# Pairing with a strand among charged helices: a minibinder for a TPM domain

An exposed β-strand offers a partner backbone hydrogen bonds, but the partner's side chains must then suit whatever lies on either side. On this target, a TPM domain-containing protein from Actinomycetota, the strand is flanked by helices that mix acidic, basic and nonpolar groups. A binder side chain that approaches an opposite charge may therefore find a like charge close by.

Target sequence: MAGELKPLRARQERQVGRAVHEAEESTGLQICVYLGPGGEDPRRHAEQLFVTRGLHERPAVLVLVAPDARQVEIVTAADARQRVTDADAQGVVTLMTQRFAAGDLIGGLLAGIAKIADAAGPGQGSGEELPDLLQG

Starting binder, 92 residues: QASYTFDAFLDEKGNLVIILRRRDADGLSLSTIFVASLTDDDEPRRFRAGNIEVTYRIRRISPDRLEVTVTVTEREDNGEERAATVEFEIER

Predicted structure:
């Protein structure tokens, strides 16, 4: 009962959304952050969300974040994986989960997004955007 | 030390979606998703995702059935290559 993930406050939601948008502008990747419970199979949940949101049709990265469970799942389109490698993704997961364990949800989200952008480097996207932050 | 598993299905538009899942010794969960146009010619197609190269071929078995062959080759920093091949069928 206690320990369910609470929604971000409106200010926090805007802060994360701006960070994602800025990362998308600088890298040219579509970046989506899902914040919510991981469920019984968080990786499959992330994969299903990736496809149902149409991210597989573009160079995209999805980060599923279940901070209370210290779970971060990363899904990339094949094009995006060339820029955000498995090693980069591992670093993002480690950074975020360490911040969540220290009670720093917003800091973890912002730092993780920045690390993805740093790994990907500058680039240009297609111009079509999907919602940047999803909460479940 | 890394291992890969595959999954594949058709999306709502009829494209082939291939999910490549990497699991390392620490249990890290990473997924890469490939999208391929559905075709019934026997020409192999190739995609690169970082140090991974995916080759796939789609063949029509019958009006409603396709056979997909996927080979994944991983090149490590030391120049070694590892490959795995999976075959499966899709019913449309």
């Amino acid at each position: 009962m206690a320990g369910e993930l609470k929604p971000l406050r409106a200010r926090q939601e805007r802060q994360v959304g701006r960070a994602v948008h800025e990362a998308e502008e600088s890298t040219g990747l579509q970046i989506c952050v899902y914040l919510g419970p991981g469920g019984e199979d968080p990786r499959r949940h992330a994969e299903q969300l990736f496809v149902t949101r149409g991210l597989h049709e573009r160079p995209a990265v999805l980060v599923l974040v279940a901070p209370d469970a210290r779970q971060v799942e990363i899904v990339t389109a094949a094009d995006a994986r060339q820029r955000v490698t498995d090693a980069d993704a591992q670093g993002v997961v480690t950074l975020m989960t360490q911040r969540f364990a220290a009670g720093d949800l917003i800091g973890g989200l912002l730092a993780g997004i920045a690390k993805i952008a740093d790994a990907a480097g500058p680039g240009q996207g297609s111009g079509e955007e999907l919602p940047d932050l999803l909460q479940g | 030390q890394a291992s890969y598993t595959f999954d594949a299905f058709l999306d709502e538009k009829g494209n082939l979606v291939i999910i490549l899942r990497r699991r390392d010794a620490d249990g890290l969960s990473l997924s890469t998703i490939f999208v391929a146009s559905l075709t019934d010619d026997d020409e192999p197609r190739r995609f690169r995702a970082g140090n991974i190269e995916v080759t796939y071929r789609i063949r029509r078995i019958s009006p409603d059935r396709l056979e997909v062959t996927v080979t994944v080759t991983e090149r490590e920093d030391n120049g070694e290559e590892r490959a795995a091949t999976v075959e499966f069928e899709i019913e449309r």

All structures and outcomes described here are computed predictions, not measurements.

In the starting design, the binder's third strand pairs with the target, the backbone of Ser31 bonding to target Ile74 and Thr76, and that of Ile33 to target Thr76 and Ala78. From the binder's second strand, Arg21 forms a salt bridge with target Glu47, and Arg22 with target Asp86. Each mutant is made from the best design so far, initially this one, and compared with it.

## 1. R21L

Under R21L, the interface is predicted to become weaker. Binder Arg21 lies against target Arg43 and Glu47 and pairs with the glutamate, despite the nearby positive charges of target Arg43 and Arg44. The leucine mutant cannot be placed reliably on the target. Leucine has no charge to offer, which suggests that the salt bridge is worth more than the repulsion costs. Arg21 stays.

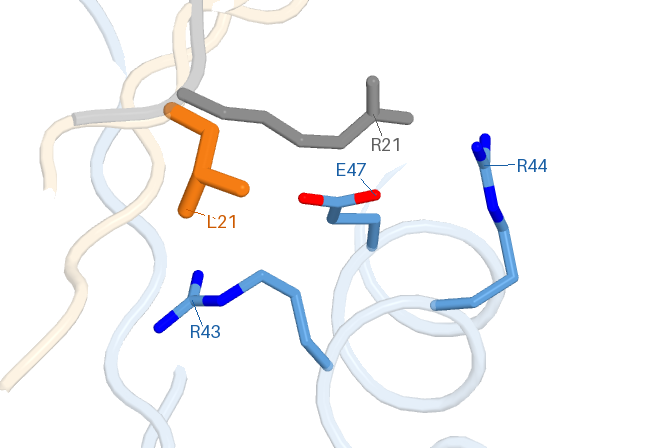
R21L is shown with the old side chain in gray, the new one in orange, and target Arg43, Arg44 and Glu47 in blue. Here and below, any dashes link polar atoms that lie close in one sampled model; the text follows the consensus of the predictions, so the two can differ.

## 2. V17I, I19Y and D24N

Together, V17I, I19Y and D24N are predicted to reduce affinity. All lie on the binder's second strand. Ile17, like the valine before it, only grazes target Val51 and His56. Tyr19 keeps the isoleucine's contact with target Glu47 and adds Val51, while Asn24 turns a marginal approach to target Gln90 into a hydrogen bond. These apparent gains do not explain the decline, and the mutant is set aside.

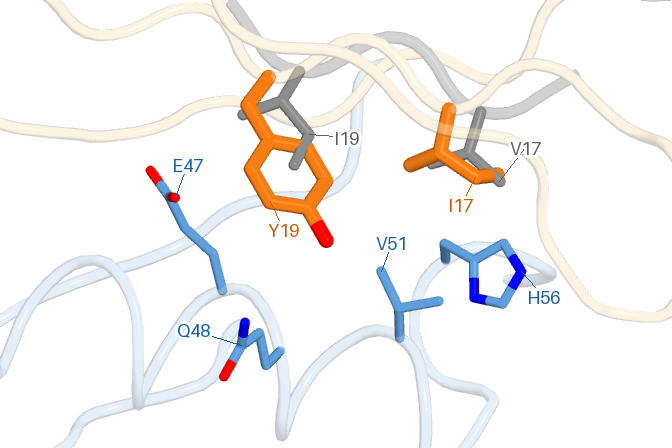
I19Y and V17I are shown with target Glu47, Gln48, Val51 and His56.

## 3. I19F, R21K and F34N

After I19F, R21K and F34N, modelled binding moves sharply downward. Binder Ile19 and Arg21 had both met target Glu47, and binder Phe34 had rested on target Ala78. The mutant's position is uncertain. Lysine keeps the charge of arginine but has less reach, and asparagine gives up a nonpolar ring; either could matter, as could the added bulk at 19. None is kept.

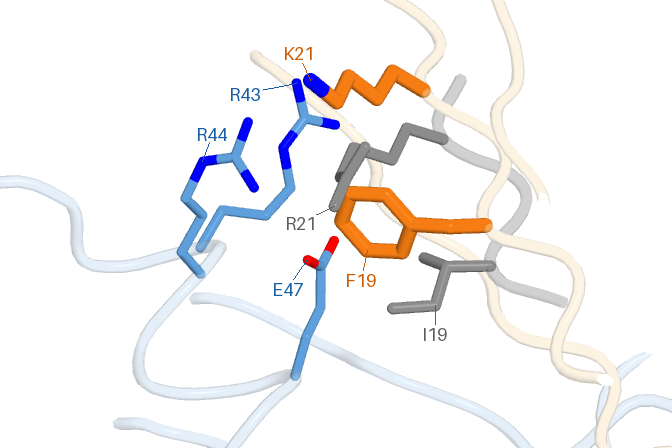
R21K and I19F, overlaid on the earlier design's pose, appear beside target Arg43, Arg44 and Glu47.

## 4. D11H, R21Y and L30V

With D11H, R21Y and L30V, the interface is expected to become much weaker. The substitutions replace the binder aspartate that bonds to target His56, the arginine that pairs with target Glu47, and the leucine that lies over target Asp86 and Ala89. No dependable complex emerges. Losing the charge at 21 plausibly contributes, as with R21L, but its share is unknown. The starting design stands.

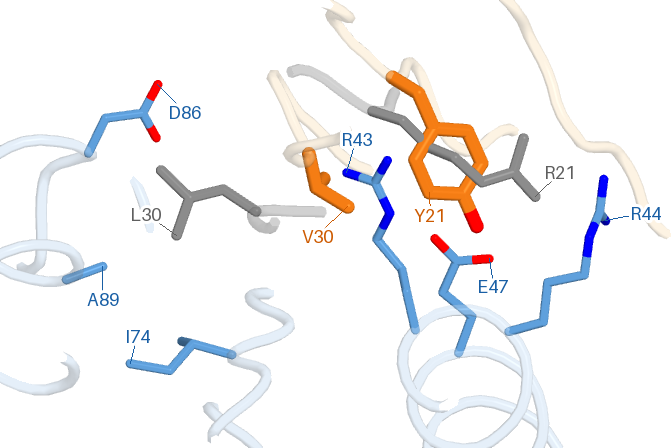
L30V and R21Y are superimposed on the earlier pose, with target Arg43, Glu47, Ile74, Asp86 and Ala89.

## 5. K13Y

K13Y is computed to be affinity-reducing. Lys13 extends from a binder loop to form a salt bridge with target Glu57, which also lies near binder Asp11. The mutant has no well-defined placement, but a neutral tyrosine could neither replace that bridge nor offset the repulsion between the acids. This may be why lysine, which is retained, does better.

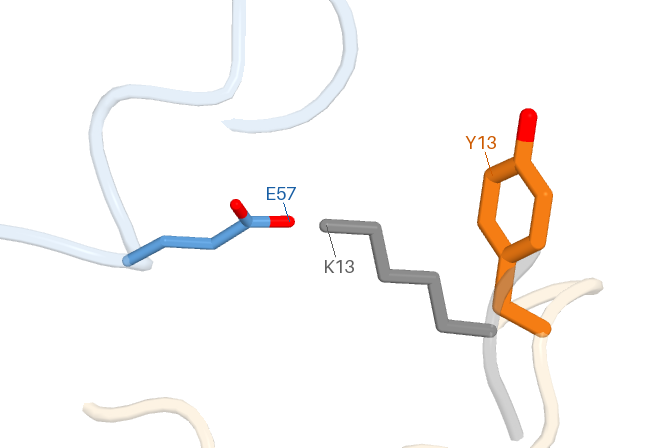
K13Y is laid onto the earlier pose next to target Glu57.

## 6. A49T

After A49T, predicted binding moves neither up nor down. Ala49, on the binder's fourth strand, touches target Ala78 and Arg81 and bonds to the arginine through its backbone. Threonine preserves all this and adds a hydrogen bond to the backbone of Ala78, which binder Phe47 now touches too. The additions bring no evident benefit, so alanine remains.

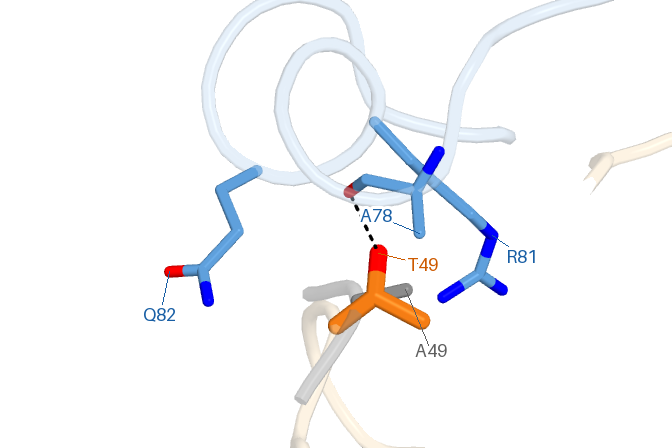
A49T is shown with target Ala78, Arg81 and Gln82.

## 7. R21G, L30I and S31A

Under R21G, L30I and S31A, the modelled interface becomes weaker. Target Glu47 had received a salt bridge from binder Arg21 and a hydrogen bond from binder Ser31, and neither new side chain can supply these. Ile30 also changes the shape presented to target Asp86 and Ala89. Depriving the glutamate of partners is a reasonable explanation, though there is no trustworthy structure to check it against. The mutant is dropped.

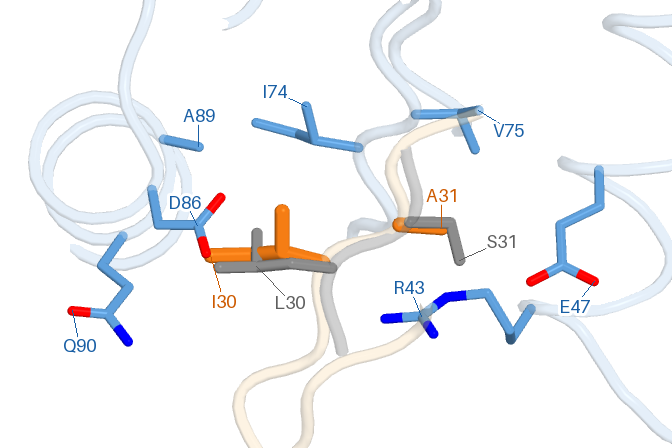
S31A and L30I appear with target Glu47, Ile74, Val75, Asp86 and Ala89.

## 8. R23K

R23K is predicted to be affinity-neutral. Arg23, on the binder's second strand, sits near the like charge of target Arg43, whereas lysine makes no persistent contact with the target. Any repulsion relieved is apparently minor, and the substitution is not adopted.

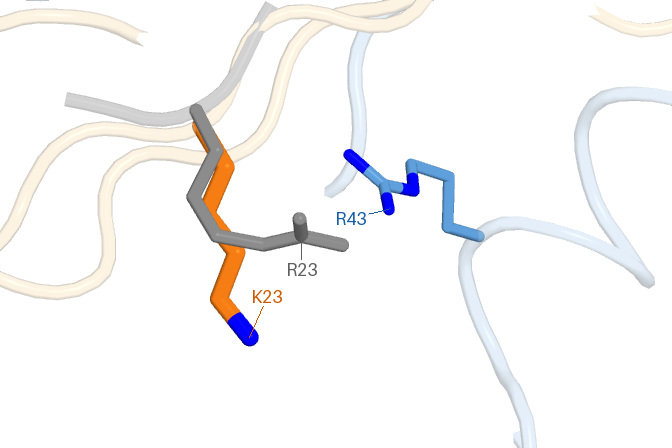
R23K is shown beside target Arg43.

## 9. R22V, T32D and I33V

Following R22V, T32D and I33V, computed binding falls steeply. Binder Arg22 had paired with target Asp86, Thr32 had bonded to target Thr76 and Arg81, and Ile33 had nestled against target Phe50 and Val75. The new arrangement is unresolved. Removing a positive charge and adding a negative one near the target aspartate could be costly, but the substitutions cannot be judged separately. The mutant is discarded.

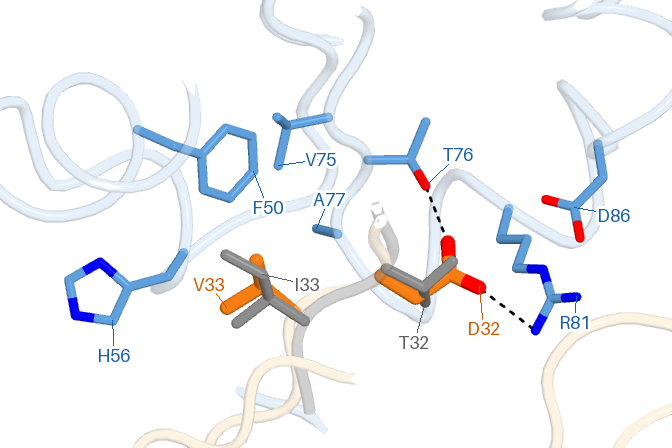
I33V and T32D are drawn with target Phe50, Val75, Thr76, Arg81 and Asp86.

## 10. A49W

Under A49W, the interface is expected to become neither stronger nor weaker. Tryptophan touches target Ala78 and Arg81 as alanine does, although the backbone hydrogen bond to the arginine disappears. Since alanine, threonine and tryptophan fare alike, this binder position probably has room to spare. Alanine is kept.

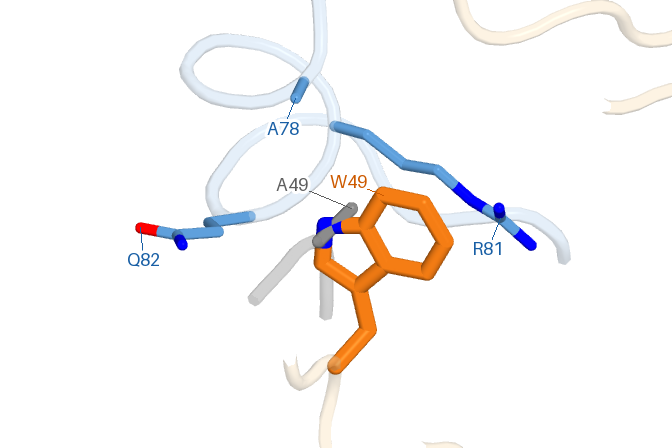
A49W is shown with target Ala78, Arg81 and Gln82.

## 11. K13L, R48I and I52V

The combination of K13L, R48I and I52V is predicted to be strongly affinity-reducing. Beforehand, binder Lys13 pairs with target Glu57, the backbone of binder Arg48 bonds to target Gln82, and binder Ile52 leans on target Arg81. Afterwards no binding mode is convincing. The result agrees with K13Y in suggesting a role for the lysine's charge, although the other substitutions may add to the loss. None is carried forward.

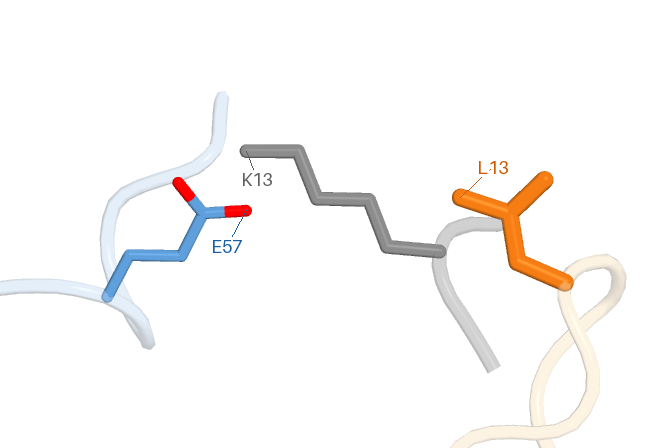
K13L is overlaid on the earlier pose beside target Glu57.

## 12. Y4I, R22K and F34L

After Y4I, R22K and F34L, modelled binding moves downward. Binder Lys22 remains near the positive charge of target Arg81 but lacks the arginine's salt bridge to target Asp86. Ile4 loses the tyrosine's faint contact with those residues, and Leu34 still meets target Ala78. Backbone hydrogen bonds from binder Arg48 and Ala49 to target Gln82 and Arg81 also vanish. Lysine may be too short for this site, though it is not tested alone. The starting design remains the best so far.

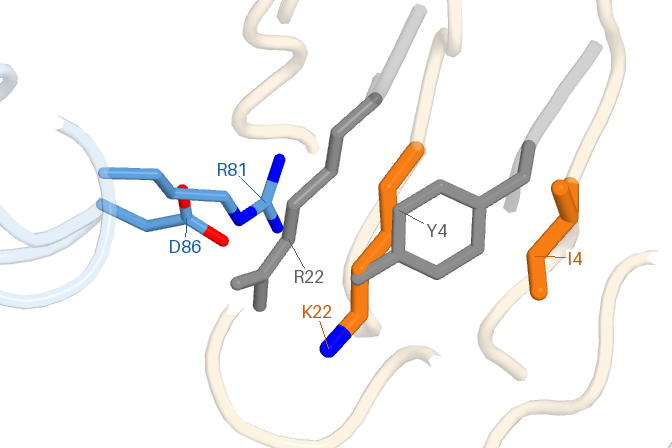
R22K and Y4I appear with target Arg81 and Asp86.

## 13. V17N

With V17N, the predicted strength of the interface is essentially unchanged. Binder Val17 only brushes target Val51 and His56, and asparagine brushes the histidine alone. Elsewhere, binder Leu30 gains a contact with target Ile74. Position 17 seems too peripheral for its polarity to matter much, and valine stays.

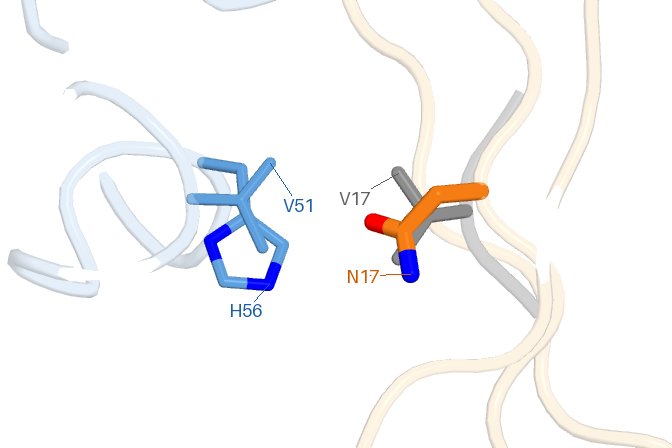
V17N is shown with target Val51 and His56.

## 14. D24Y

D24Y is computed to be strongly affinity-enhancing. Asp24, on the binder's second strand, scarcely reaches target Gln90, whereas tyrosine lies against target Asp86 and hydrogen-bonds to it. Binder Arg22 also settles against target Arg81, while binder Thr32 loses its hydrogen bond to that residue.

A phenol suits a carboxylate partner because it offers a hydrogen-bond donor at the end of a broad, rigid ring. The gain probably reflects this fit, perhaps helped by removing a negative charge from the neighbourhood of Asp86. This mutant becomes the best design so far, and Tyr24 is carried forward.

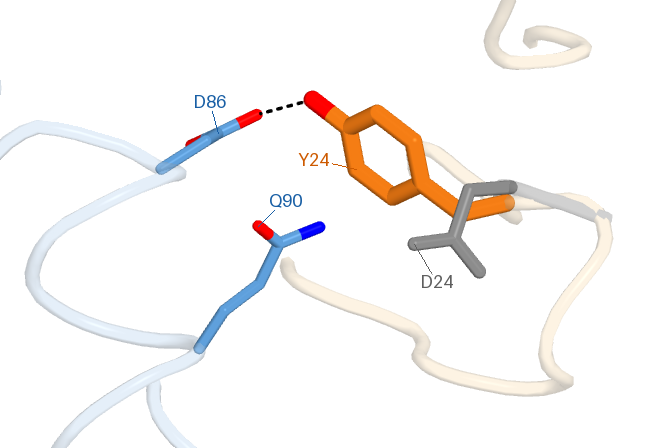
D24Y is shown with target Asp86 and Gln90.

## 15. R21H, G50D and E74K

Relative to the Tyr24 design, predicted binding after R21H, G50D and E74K drops sharply. Binder His21 touches target Arg43, and the salt bridge to target Glu47 is gone. In a binder loop, Asp50 replaces a glycine that hardly met the target and pairs with target Arg81. However, binder Asn51 and Ile52 lose their hold on that arginine, and binder Ala49 leaves target Ala78. Binder position 74 makes no lasting contact in either form. The new ion pair apparently fails to repay these losses, and the mutant is set aside.

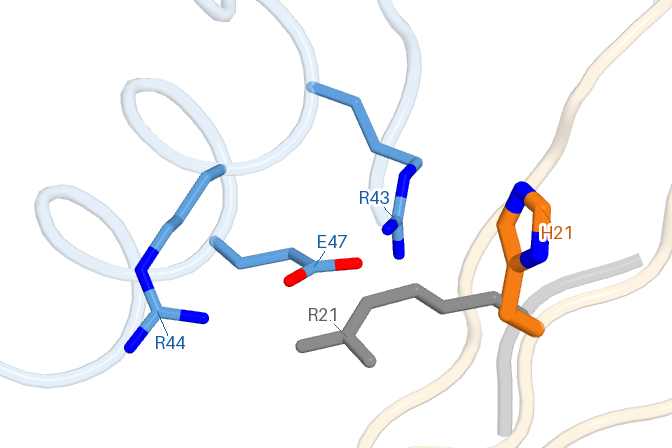
R21H is drawn with target Arg43, Arg44 and Glu47.

## 16. R22N

Under R22N, the interface is predicted to become much weaker. Asparagine still hydrogen-bonds to target Asp86, but gives up the salt bridge and the close fit against that residue and target Arg81. The disturbance reaches the paired strand, where binder Ser31 loses its backbone bond to target Ile74, and binder Thr32 trades its bond to target Thr76 for one to Arg81. Binder Arg21 also sits less snugly against target Glu47. Arg22, which is retained, thus seems to help align the wider interface.

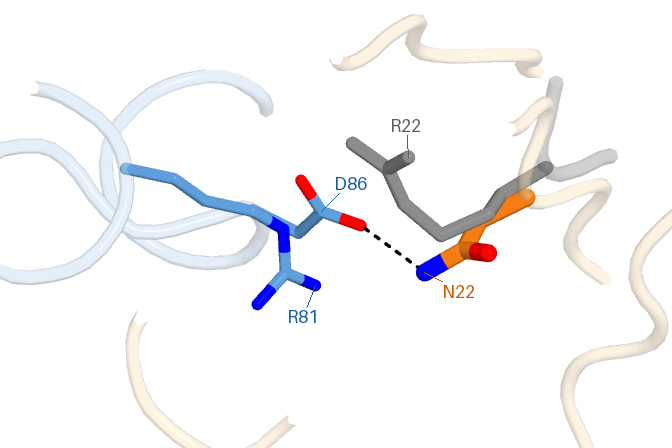
R22N is shown with target Arg81 and Asp86.

## 17. R21H, I33V and I52L

R21H, I33V and I52L together are expected to reduce affinity greatly. Binder His21 bonds to target Arg43 instead of pairing with Glu47. Val33 keeps the backbone pairing and its contact with target Phe50 but loses Val75, while Leu52 meets target Arg81 as isoleucine did. Binder Arg22 no longer rests against target Arg81 and Asp86, and binder Arg48 loses its backbone bond to target Gln82. Earlier mutants cast suspicion on position 21, without proving the case here. The Tyr24 design stands.

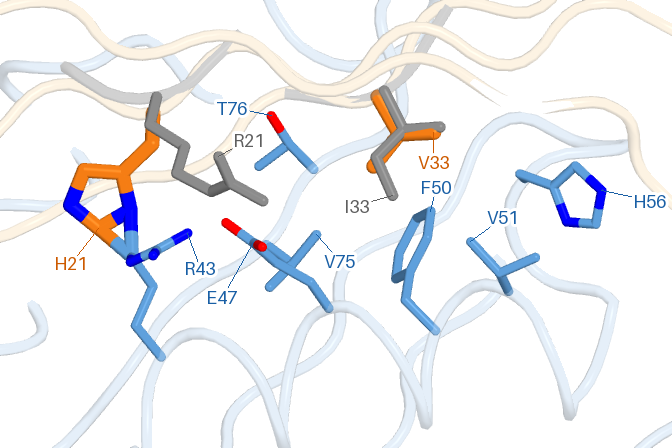
I33V and R21H appear with target Arg43, Glu47, Phe50, His56 and Val75.

## 18. T5E, I33V and I52L

After T5E, I33V and I52L, modelled binding moves upward. Binder Val33 maintains its backbone bonds to target Thr76 and Ala78 and its contact with Phe50, and now touches target His56 in place of Val75. Leu52 stays against target Arg81, and position 5, on the binder's first strand, has no stable contact before or after.

These small shifts do not clearly explain the gain, and no single substitution can claim it. The preceding mutant shares I33V and I52L, however, which strengthens the inference that R21H was harmful there. T5E, I33V and I52L join D24Y in the best design so far.

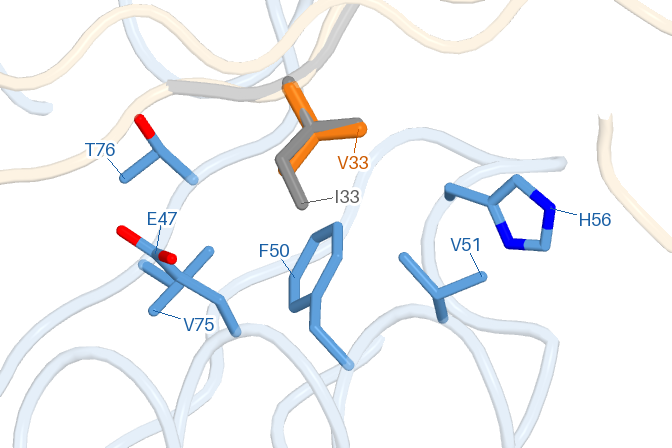
I33V is shown with target Phe50, His56, Val75 and Thr76.

## 19. I19R, R22E and Y24A

Under I19R, R22E and Y24A, the computed interface becomes far weaker. Binder Ile19 had lain against target Glu47, while binder Arg22 and Tyr24 had both engaged target Asp86. The mutant cannot be positioned with confidence. Glutamate would be expected to repel that aspartate, and alanine has neither the ring nor the hydroxyl of tyrosine, though Arg19 may also contribute. None is kept.

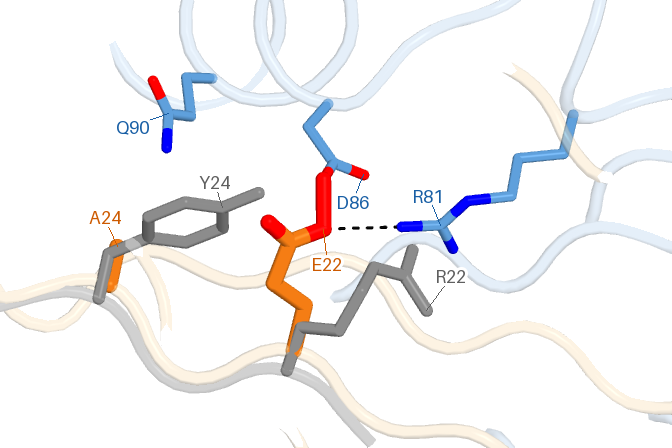
R22E and Y24A are drawn with target Arg81, Asp86 and Gln90.

## What the target asks of a binder

The best design overall carries T5E, D24Y, I33V and I52L. Its interface is modelled with confidence, and it is predicted to bind far better than the starting design.

Final sequence: QASYEFDAFLDEKGNLVIILRRRYADGLSLSTVFVASLTDDDEPRRFRAGNLEVTYRIRRISPDRLEVTVTVTEREDNGEERAATVEFEIER

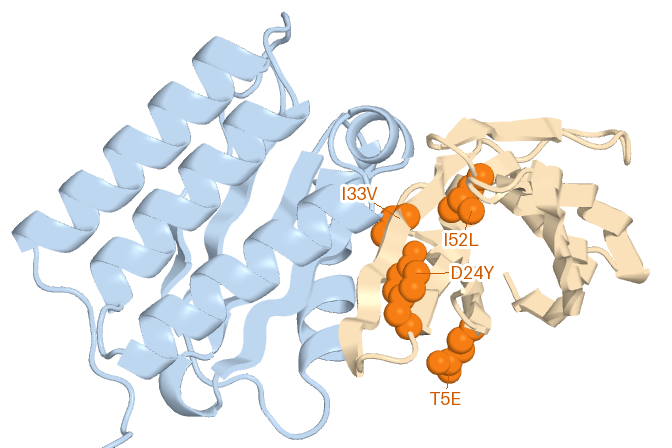
The final complex shows the target in pale blue and the binder in pale orange, with side chains that differ from the start as orange spheres.

The predictions favor a binder whose residues 31 to 33 pair with the target backbone from Ile74 to Ala78. In the best design, the small hydroxyl side chains of Ser31 and Thr32 bond to target Glu47 and Thr76. Aliphatic binder residues surround them, with Leu30 against target Ala89, Val33 against target Phe50 and Leu52 against target Arg81.

Around this core, the predictions favor a partner for each of the target's flanking acids: Arg21 for Glu47, Lys13 for Glu57, and both Arg22 and the aromatic donor Tyr24 for Asp86. Single substitutions support each of these choices. Binder positions 17, 23 and 49 tolerate the single changes tried, with no predicted gain.

The changes to avoid are those that remove the positive charge at binder position 13, 21 or 22, even where a target arginine lies close by. Lysine is a doubtful replacement for Arg21 or Arg22, although it appears there only alongside other substitutions. In these models, a new contact at the rim is a poor trade for an established salt bridge.